# Binding a strand edge on a peroxiredoxin

The binder covers an exposed strand of an Intrasporangiaceae peroxiredoxin family protein, along with the following loop, the N-terminus and parts of nearby helices. It is a 78-residue minibinder that pairs its last strand with the target's.

Target: MLPNGSPFPQLSLPTPGGDELVLPAATQGGYAVVLVYRGAWCPYCVGQLRSFATRHDLLMAENITTVALSADSRATARQTVQDLHIPFAVGCEADVPKVAKALECYTDPDMTFFQSSGFVLDTDGNIMLSLYSSGPIGRLGPADVSGFVNRRRDKNGATAS

Starting binder: GIVLYYPEDVEIYVRLYDTGDGQYEVKVLGDDGYPYDFDFIDEEDLEKTFDSYEEADEFAEEIFEKYGLKDLVKIQLA

The predicted pose of the binder on its target:
């Protein structure tokens, strides 16, 4: 598992819209949640993405940006974004062996998809919370992320307390 | 055992929780996040706390395999 307080690894992934998702840079200046999901075929993943899409405006009001990524094809990721009305960036076509090694995520035995993982990043892109799942159940929810960040929030740094 | 206290179709996972204070909790949970008293799981395997990540990790992996649980989940806080 990646060390707490360490910087999130630099990753670059395509998105369905043609823009590149570059992490952790894409979330600079705010808190972030990074959702590593199994694929559009997983109903737990669809439920998670839908919940974050539904809560997106509330999370953004709390200075929390959502991003997600998977090994899904660009076409599959585009369909997922359209079907769920996802308002946040979704990285696709991830190189599972390379990205899973960098993030230390579980995968299927053949390394064709990630098992679920989630990361909460501070405003500098350092890991505040990580969740690693070996299967379909364990995953972050938007209320978990909101509650965690709000307990830790310090907009002005240490001198503001 | 008492089946009436948990749904018959609940999926079951084991969670290793690194609290960040030098303690590691291993706990068996339903997929709704509730720590049911599952009849088919030995009471001593439902929850245990460790001072060592390696011991907690070894125990969590053992419980995951011993009961054929759906998922092994590991959580760390900064």
């Amino acid at each position: 598992m990646l060390p707490n307080g360490s910087p999130f690894p630099q990753l670059s992934l395509p998105t369905p819209g043609g823009d590149e998702l570059v992490l952790p840079a894409a979330t600079q200046g705010g808190y972030a949640v990074v959702l590593v999901y199994r694929g559009a075929w997983c109903p737990y993943c669809v439920g998670q993405l839908r919940s974050f899409a539904t809560r997106h405006d509330l999370l953004m009001a709390e200075n929390i940006t959502t991003v997600a990524l998977s090994a899904d094809s660009r076409a599959t990721a585009r369909q997922t974004v359209q079907d769920l009305h996802i308002p946040f960036a979704v990285g696709c076509e991830a190189d599972v062996p390379k990205v899973a090694k960098a993030l230390e995520c579980y995968t299927d035995p053949d390394m064709t998809f990630f098992q679920s993982s989630g990361f909460v990043l501070d405003t500098d892109g350092n890991i505040m919370l990580s969740l690693y799942s070996s299967g379909p159940i364990g995953r972050l929810g938007p209320a978990d992320v909101s509650g965690f960040v709000n307990r830790r929030r310090d907009k002005n740094g240490a001198t503001a307390s | 055992g008492i089946v009436l206290y948990y749904p018959e179709d609940v999926e079951i996972y084991v969670r290793l929780y690194d609290t960040g204070d030098g303690q590691y909790e291993v706990k068996v949970l339903g997929d709704d996040g509730y720590p049911y008293d599952f009849d088919f799981i030995d009471e001593e395997d439902l929850e245990k706390t460790f001072d060592s990540y390696e011991e907690a990790d070894e125990f969590a992996e053992e419980i995951f395999e011993k009961y054929g649980l759906k998922d092994l989940v590991k959580i760390q806080l900064a």

All structures and outcomes here are computed predictions, and none has been measured. Each round swaps binder residues in the baseline, the best design so far.

## The paired strand and the target's loop

What does serine in place of Gln76 do, where the glutamine rests against the target's Met1 and Asn4 and pairs with its Ser130 backbone?

It ranks better and becomes the baseline. Serine gives up the packing, keeps the pairing and hydrogen-bonds to Asn4, which may suit a short polar side chain.

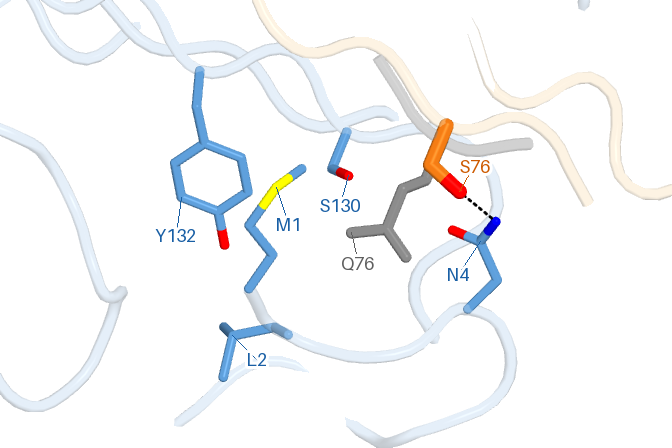
Serine (orange) in place of Gln76 (gray), with the target's Met1, Asn4 and Ser130 in blue. In every panel, a dashed line is a polar contact in that particular model; some don't hold up in repeat predictions, and the text doesn't count them.

How does aspartate fare in place of Glu11, a loop residue grazing the target's Tyr44 and Ile137?

The ranking hardly moves, so glutamate stays. Aspartate hydrogen-bonds to Tyr44, apparently to little effect.

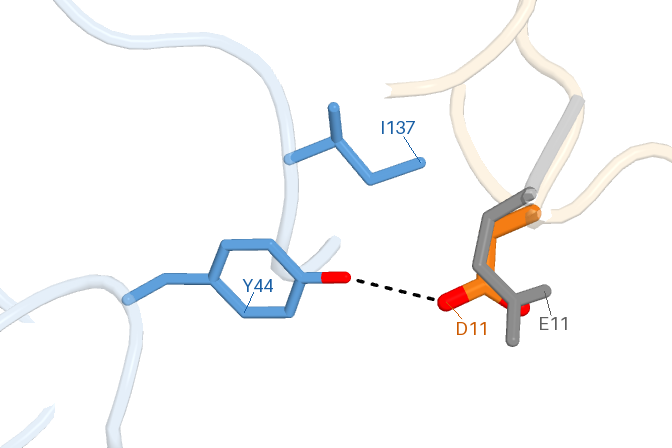
Aspartate in place of Glu11, beside the target's Tyr44 and Ile137.

What about serine in place of Asp71, a strand residue that hydrogen-bonds to the target's Ser133, Ser134 and loop backbone through Gly138, and packs against Gly135 and Ile137?

This predicted gain is carried forward. Serine retains only the packing and backbone bond with Ile137, while the binder's Glu11 now bonds to the target's Tyr44 and meets Ile137. A small, neutral group may be cheaper to bury here than a carboxylate.

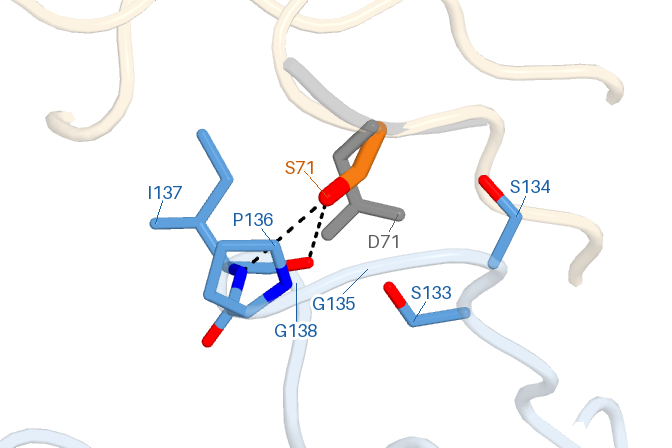
Serine in place of Asp71, along the target's Ser133 to Gly138.

What follows from asparagine in place of Glu11, with those contacts, plus phenylalanine in place of Ile75, which lies against the target's Leu131?

The pair ranks worse. Asparagine preserves glutamate's contacts and phenylalanine additionally reaches the target's Leu129, so the contacts do not explain the loss.

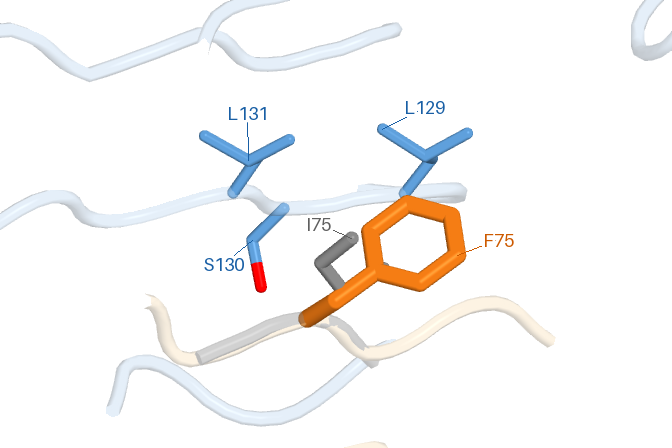
Phenylalanine in place of Ile75, near the target's Leu129 and Leu131.

How does the design respond to phenylalanine in place of Tyr13, a first-strand residue touching the target's Ile137, with proline in place of Ile75, next to the target's Leu131?

The predicted loss is large, and no reliable complex emerges. Proline lacks the backbone NH used in sheet pairing and is the likelier cause, though the swaps are not separated.

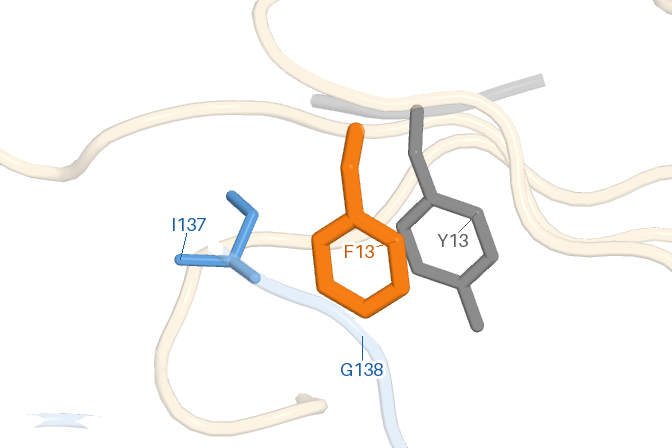
Phenylalanine in place of Tyr13, by the target's Ile137 and Gly138.

## The helix and the tail

What happens with tyrosine in place of Phe64, a helix residue that only brushes the target's Ser134?

It ranks level, and phenylalanine stays. Tyrosine packs against Ser134 and hydrogen-bonds to it, suggesting that extra contact here counts for little.

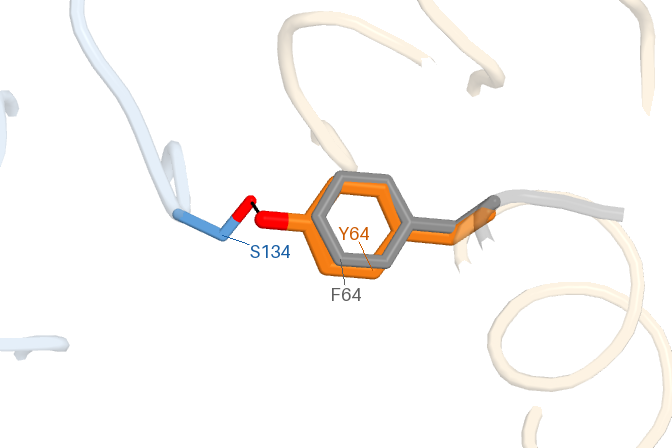
Tyrosine in place of Phe64, beside the target's Ser134.

What of arginine in place of Glu11, which meets the target's Tyr44 and Ile137, with isoleucine in place of Phe64, near the target's Ser134?

Together they rank far worse. Neither new residue holds a lasting contact, and the binder's Lys70 and Ser71 lose interactions with the target's loop. The reversed charge, the missing ring or both could be responsible.

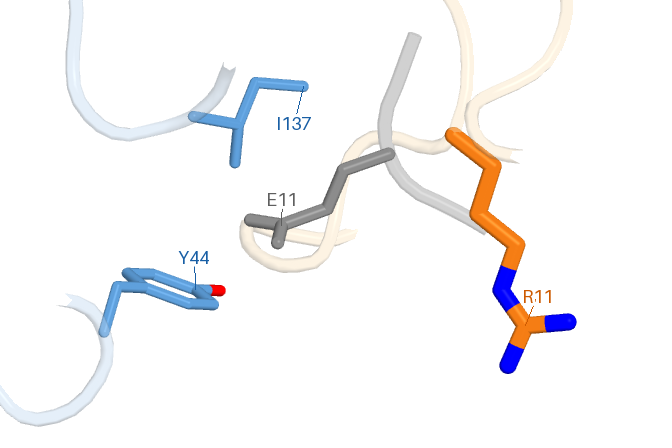
Arginine in place of Glu11, with the target's Tyr44 and Ile137.

What does proline do in place of the terminal Ala78, which touches the target's Asn4 and Met128 and bonds through its backbone to Met128 and Arg152?

A predicted loss follows. Proline shifts against the target's Phe148 and Arg152 and forms neither bond. Losing the strand pairing with Met128 is the probable cost.

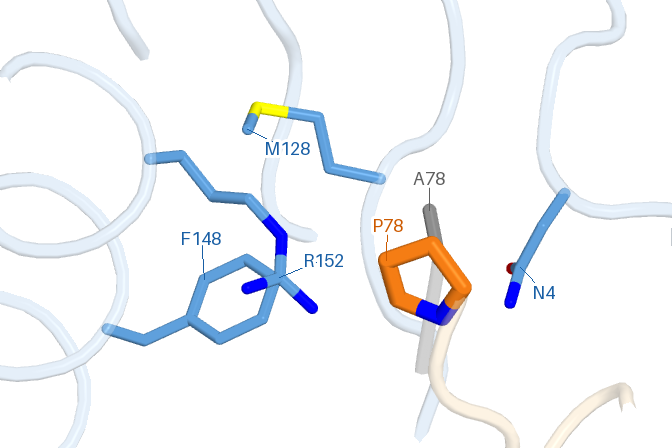
Proline in place of Ala78, among the target's Asn4, Met128, Phe148 and Arg152.

How does phenylalanine in place of Tyr13, against the target's Ile137, combine with arginine in place of Phe64, skimming the target's Ser134?

The combination ranks worse. Both positions keep their contacts, but the binder's Lys70 and Ser71 stop packing against Ile137, and Glu11 loses its bond to the target's Tyr44. Either swap might disturb these neighbours.

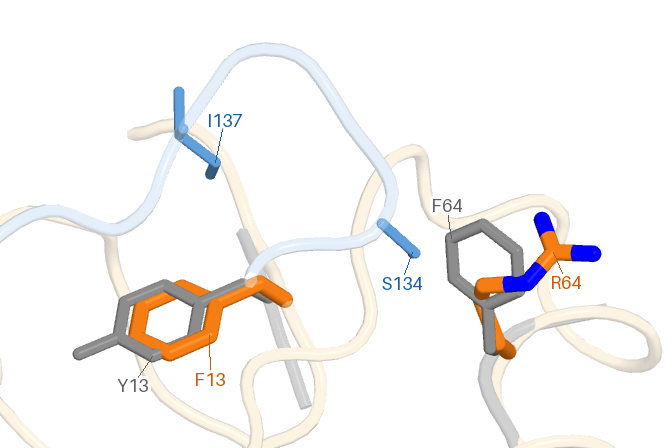
Phenylalanine in place of Tyr13 and arginine in place of Phe64, with the target's Ser134 and Ile137.

And glycine alone in place of Phe64, with its light touch on the target's Ser134?

This is a predicted loss. Position 64 leaves the target, as does the binder's Lys70, and Glu11 loses its hydrogen bond. The ring may brace the binder's own structure, which would also fit tyrosine being tolerated.

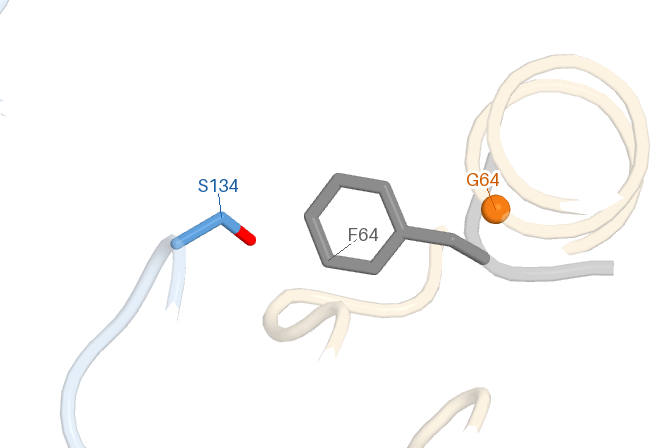
Glycine in place of Phe64, near the target's Ser134.

What comes of isoleucine in place of Ala78, the residue meeting the target's Asn4, Met128 and Arg152?

There is no appreciable predicted change, and alanine remains. Isoleucine drops the Arg152 bond but keeps the packing and the Met128 pairing. Compared with proline, this suggests the pairing matters more.

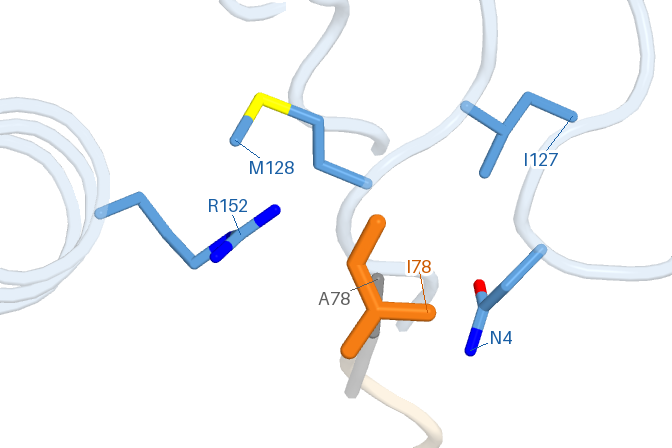
Isoleucine in place of Ala78, with the target's Asn4, Met128 and Arg152.

## The sheet and its nonpolar contacts

How does proline fare in place of Tyr13, beside the target's Ile137?

It ranks far worse. Proline still touches Ile137, although the binder's Lys70 no longer does. So modest a change in contacts points to strain in the binder's own sheet.

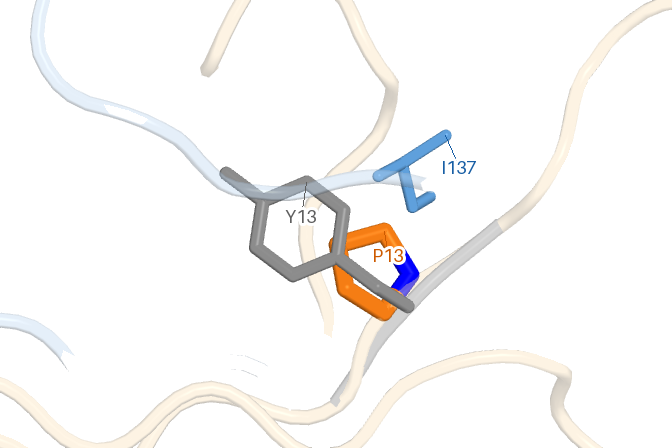
Proline in place of Tyr13, by the target's Ile137.

What about alanine in place of Val73, against the target's Leu131 and Ser133, with isoleucine in place of Leu77, which meets the target's Leu129, Phe148 and Asn4?

The design ranks about the same, leaving the baseline unchanged. Alanine loses Leu131, while isoleucine reproduces leucine's contacts. New contacts from the binder's Tyr13 and Asp31 to the target's loop may compensate.

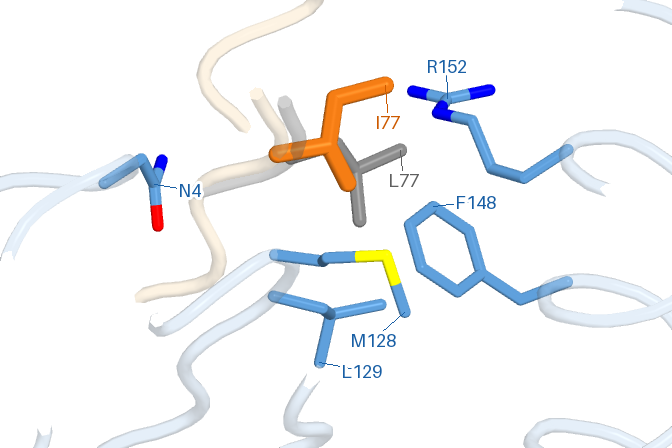
Isoleucine in place of Leu77, near the target's Asn4, Leu129 and Phe148.

What results from leucine in place of both Tyr13 and Ile75, which touch the target's Ile137 and Leu131 respectively?

A predicted gain makes this the baseline. Both contacts persist, Leu75 adds the target's Leu129, and the binder's Asp31 meets Ile137. Leucine plausibly fits these greasy surfaces, but neither swap is isolated, and phenylalanine reached Leu129 too in a pair that ranked worse.

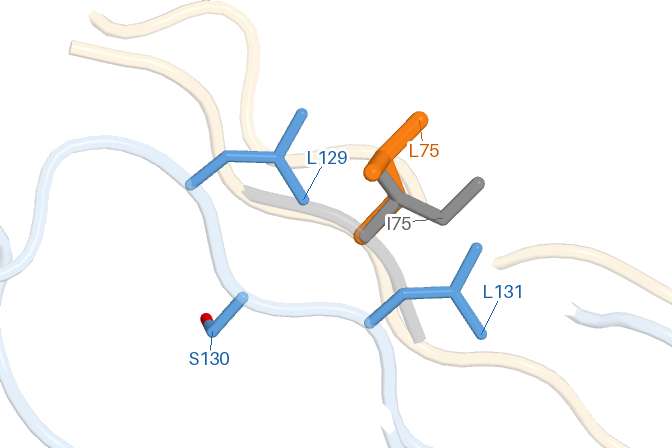
Leucine in place of Ile75, with the target's Leu129 and Leu131.

What happens with glycine in place of Ser76, bonded to the target's Asn4 and Ser130, plus lysine in place of Leu77, against the target's Leu129 and Phe148?

The design ranks far worse, with no dependable placement on the target. Glycine could loosen the strand, and lysine would bring charge to a nonpolar patch. Their shares are unknown.

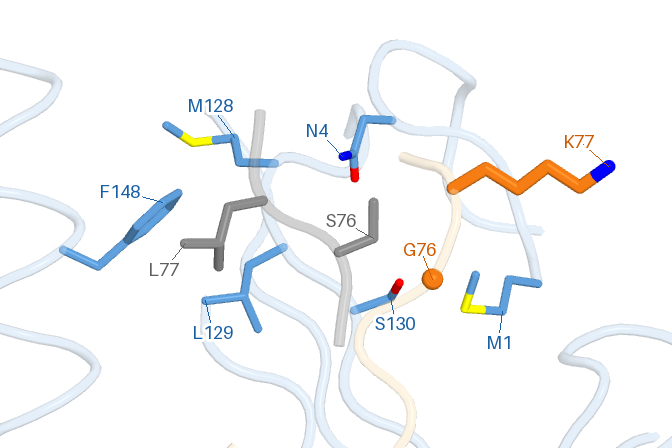
Glycine in place of Ser76 and lysine in place of Leu77, overlaid on the baseline's pose by the target's Asn4, Leu129, Ser130 and Phe148.

How does phenylalanine do in place of Ser71, which in this baseline hydrogen-bonds to the target's Ser133 and Ile137 backbone and packs against Ile137?

It brings a large predicted loss. The ring lies against the target's Gly135, Pro136 and Ile137 without hydrogen bonding, and the binder's Glu11 loses its contacts. The site seems to need something small and polar.

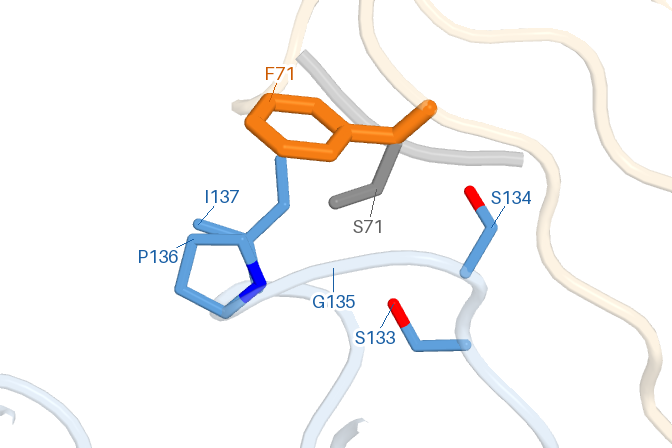
Phenylalanine in place of Ser71, along the target's Ser133 to Ile137.

## What the target favors

The best design carries Leu13, Ser71, Leu75 and Ser76. It ranks far better than the start, with a confidently predicted interface.

Final binder: GIVLYYPEDVEILVRLYDTGDGQYEVKVLGDDGYPYDFDFIDEEDLEKTFDSYEEADEFAEEIFEKYGLKSLVKLSLA

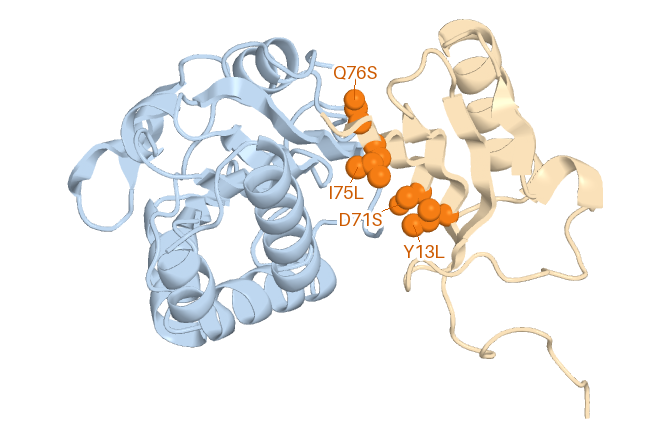
The final complex, with the target pale blue, the binder pale orange and the changed side chains as orange spheres.

The predictions favor an unbroken strand, binder residues 72 to 78, paired with the target's Met128 to Ser134. On the binder, they favor small polar side chains at 71 and 76, facing the target's loop and Asn4, and aliphatic ones at 75 and 77 over the target's Leu129, Leu131 and Phe148. Leucine at binder position 13, tested only alongside Leu75, covers the target's Ile137. An acidic residue suits binder position 11, near the target's Tyr44, and an aromatic ring suits 64.

In the binder, the predictions argue against proline at 13 or 78, glycine at 64, and bulk or negative charge at 71. Arginine at 11, proline at 75, glycine at 76 and lysine at 77 are also suspect, though each was tried only with another swap.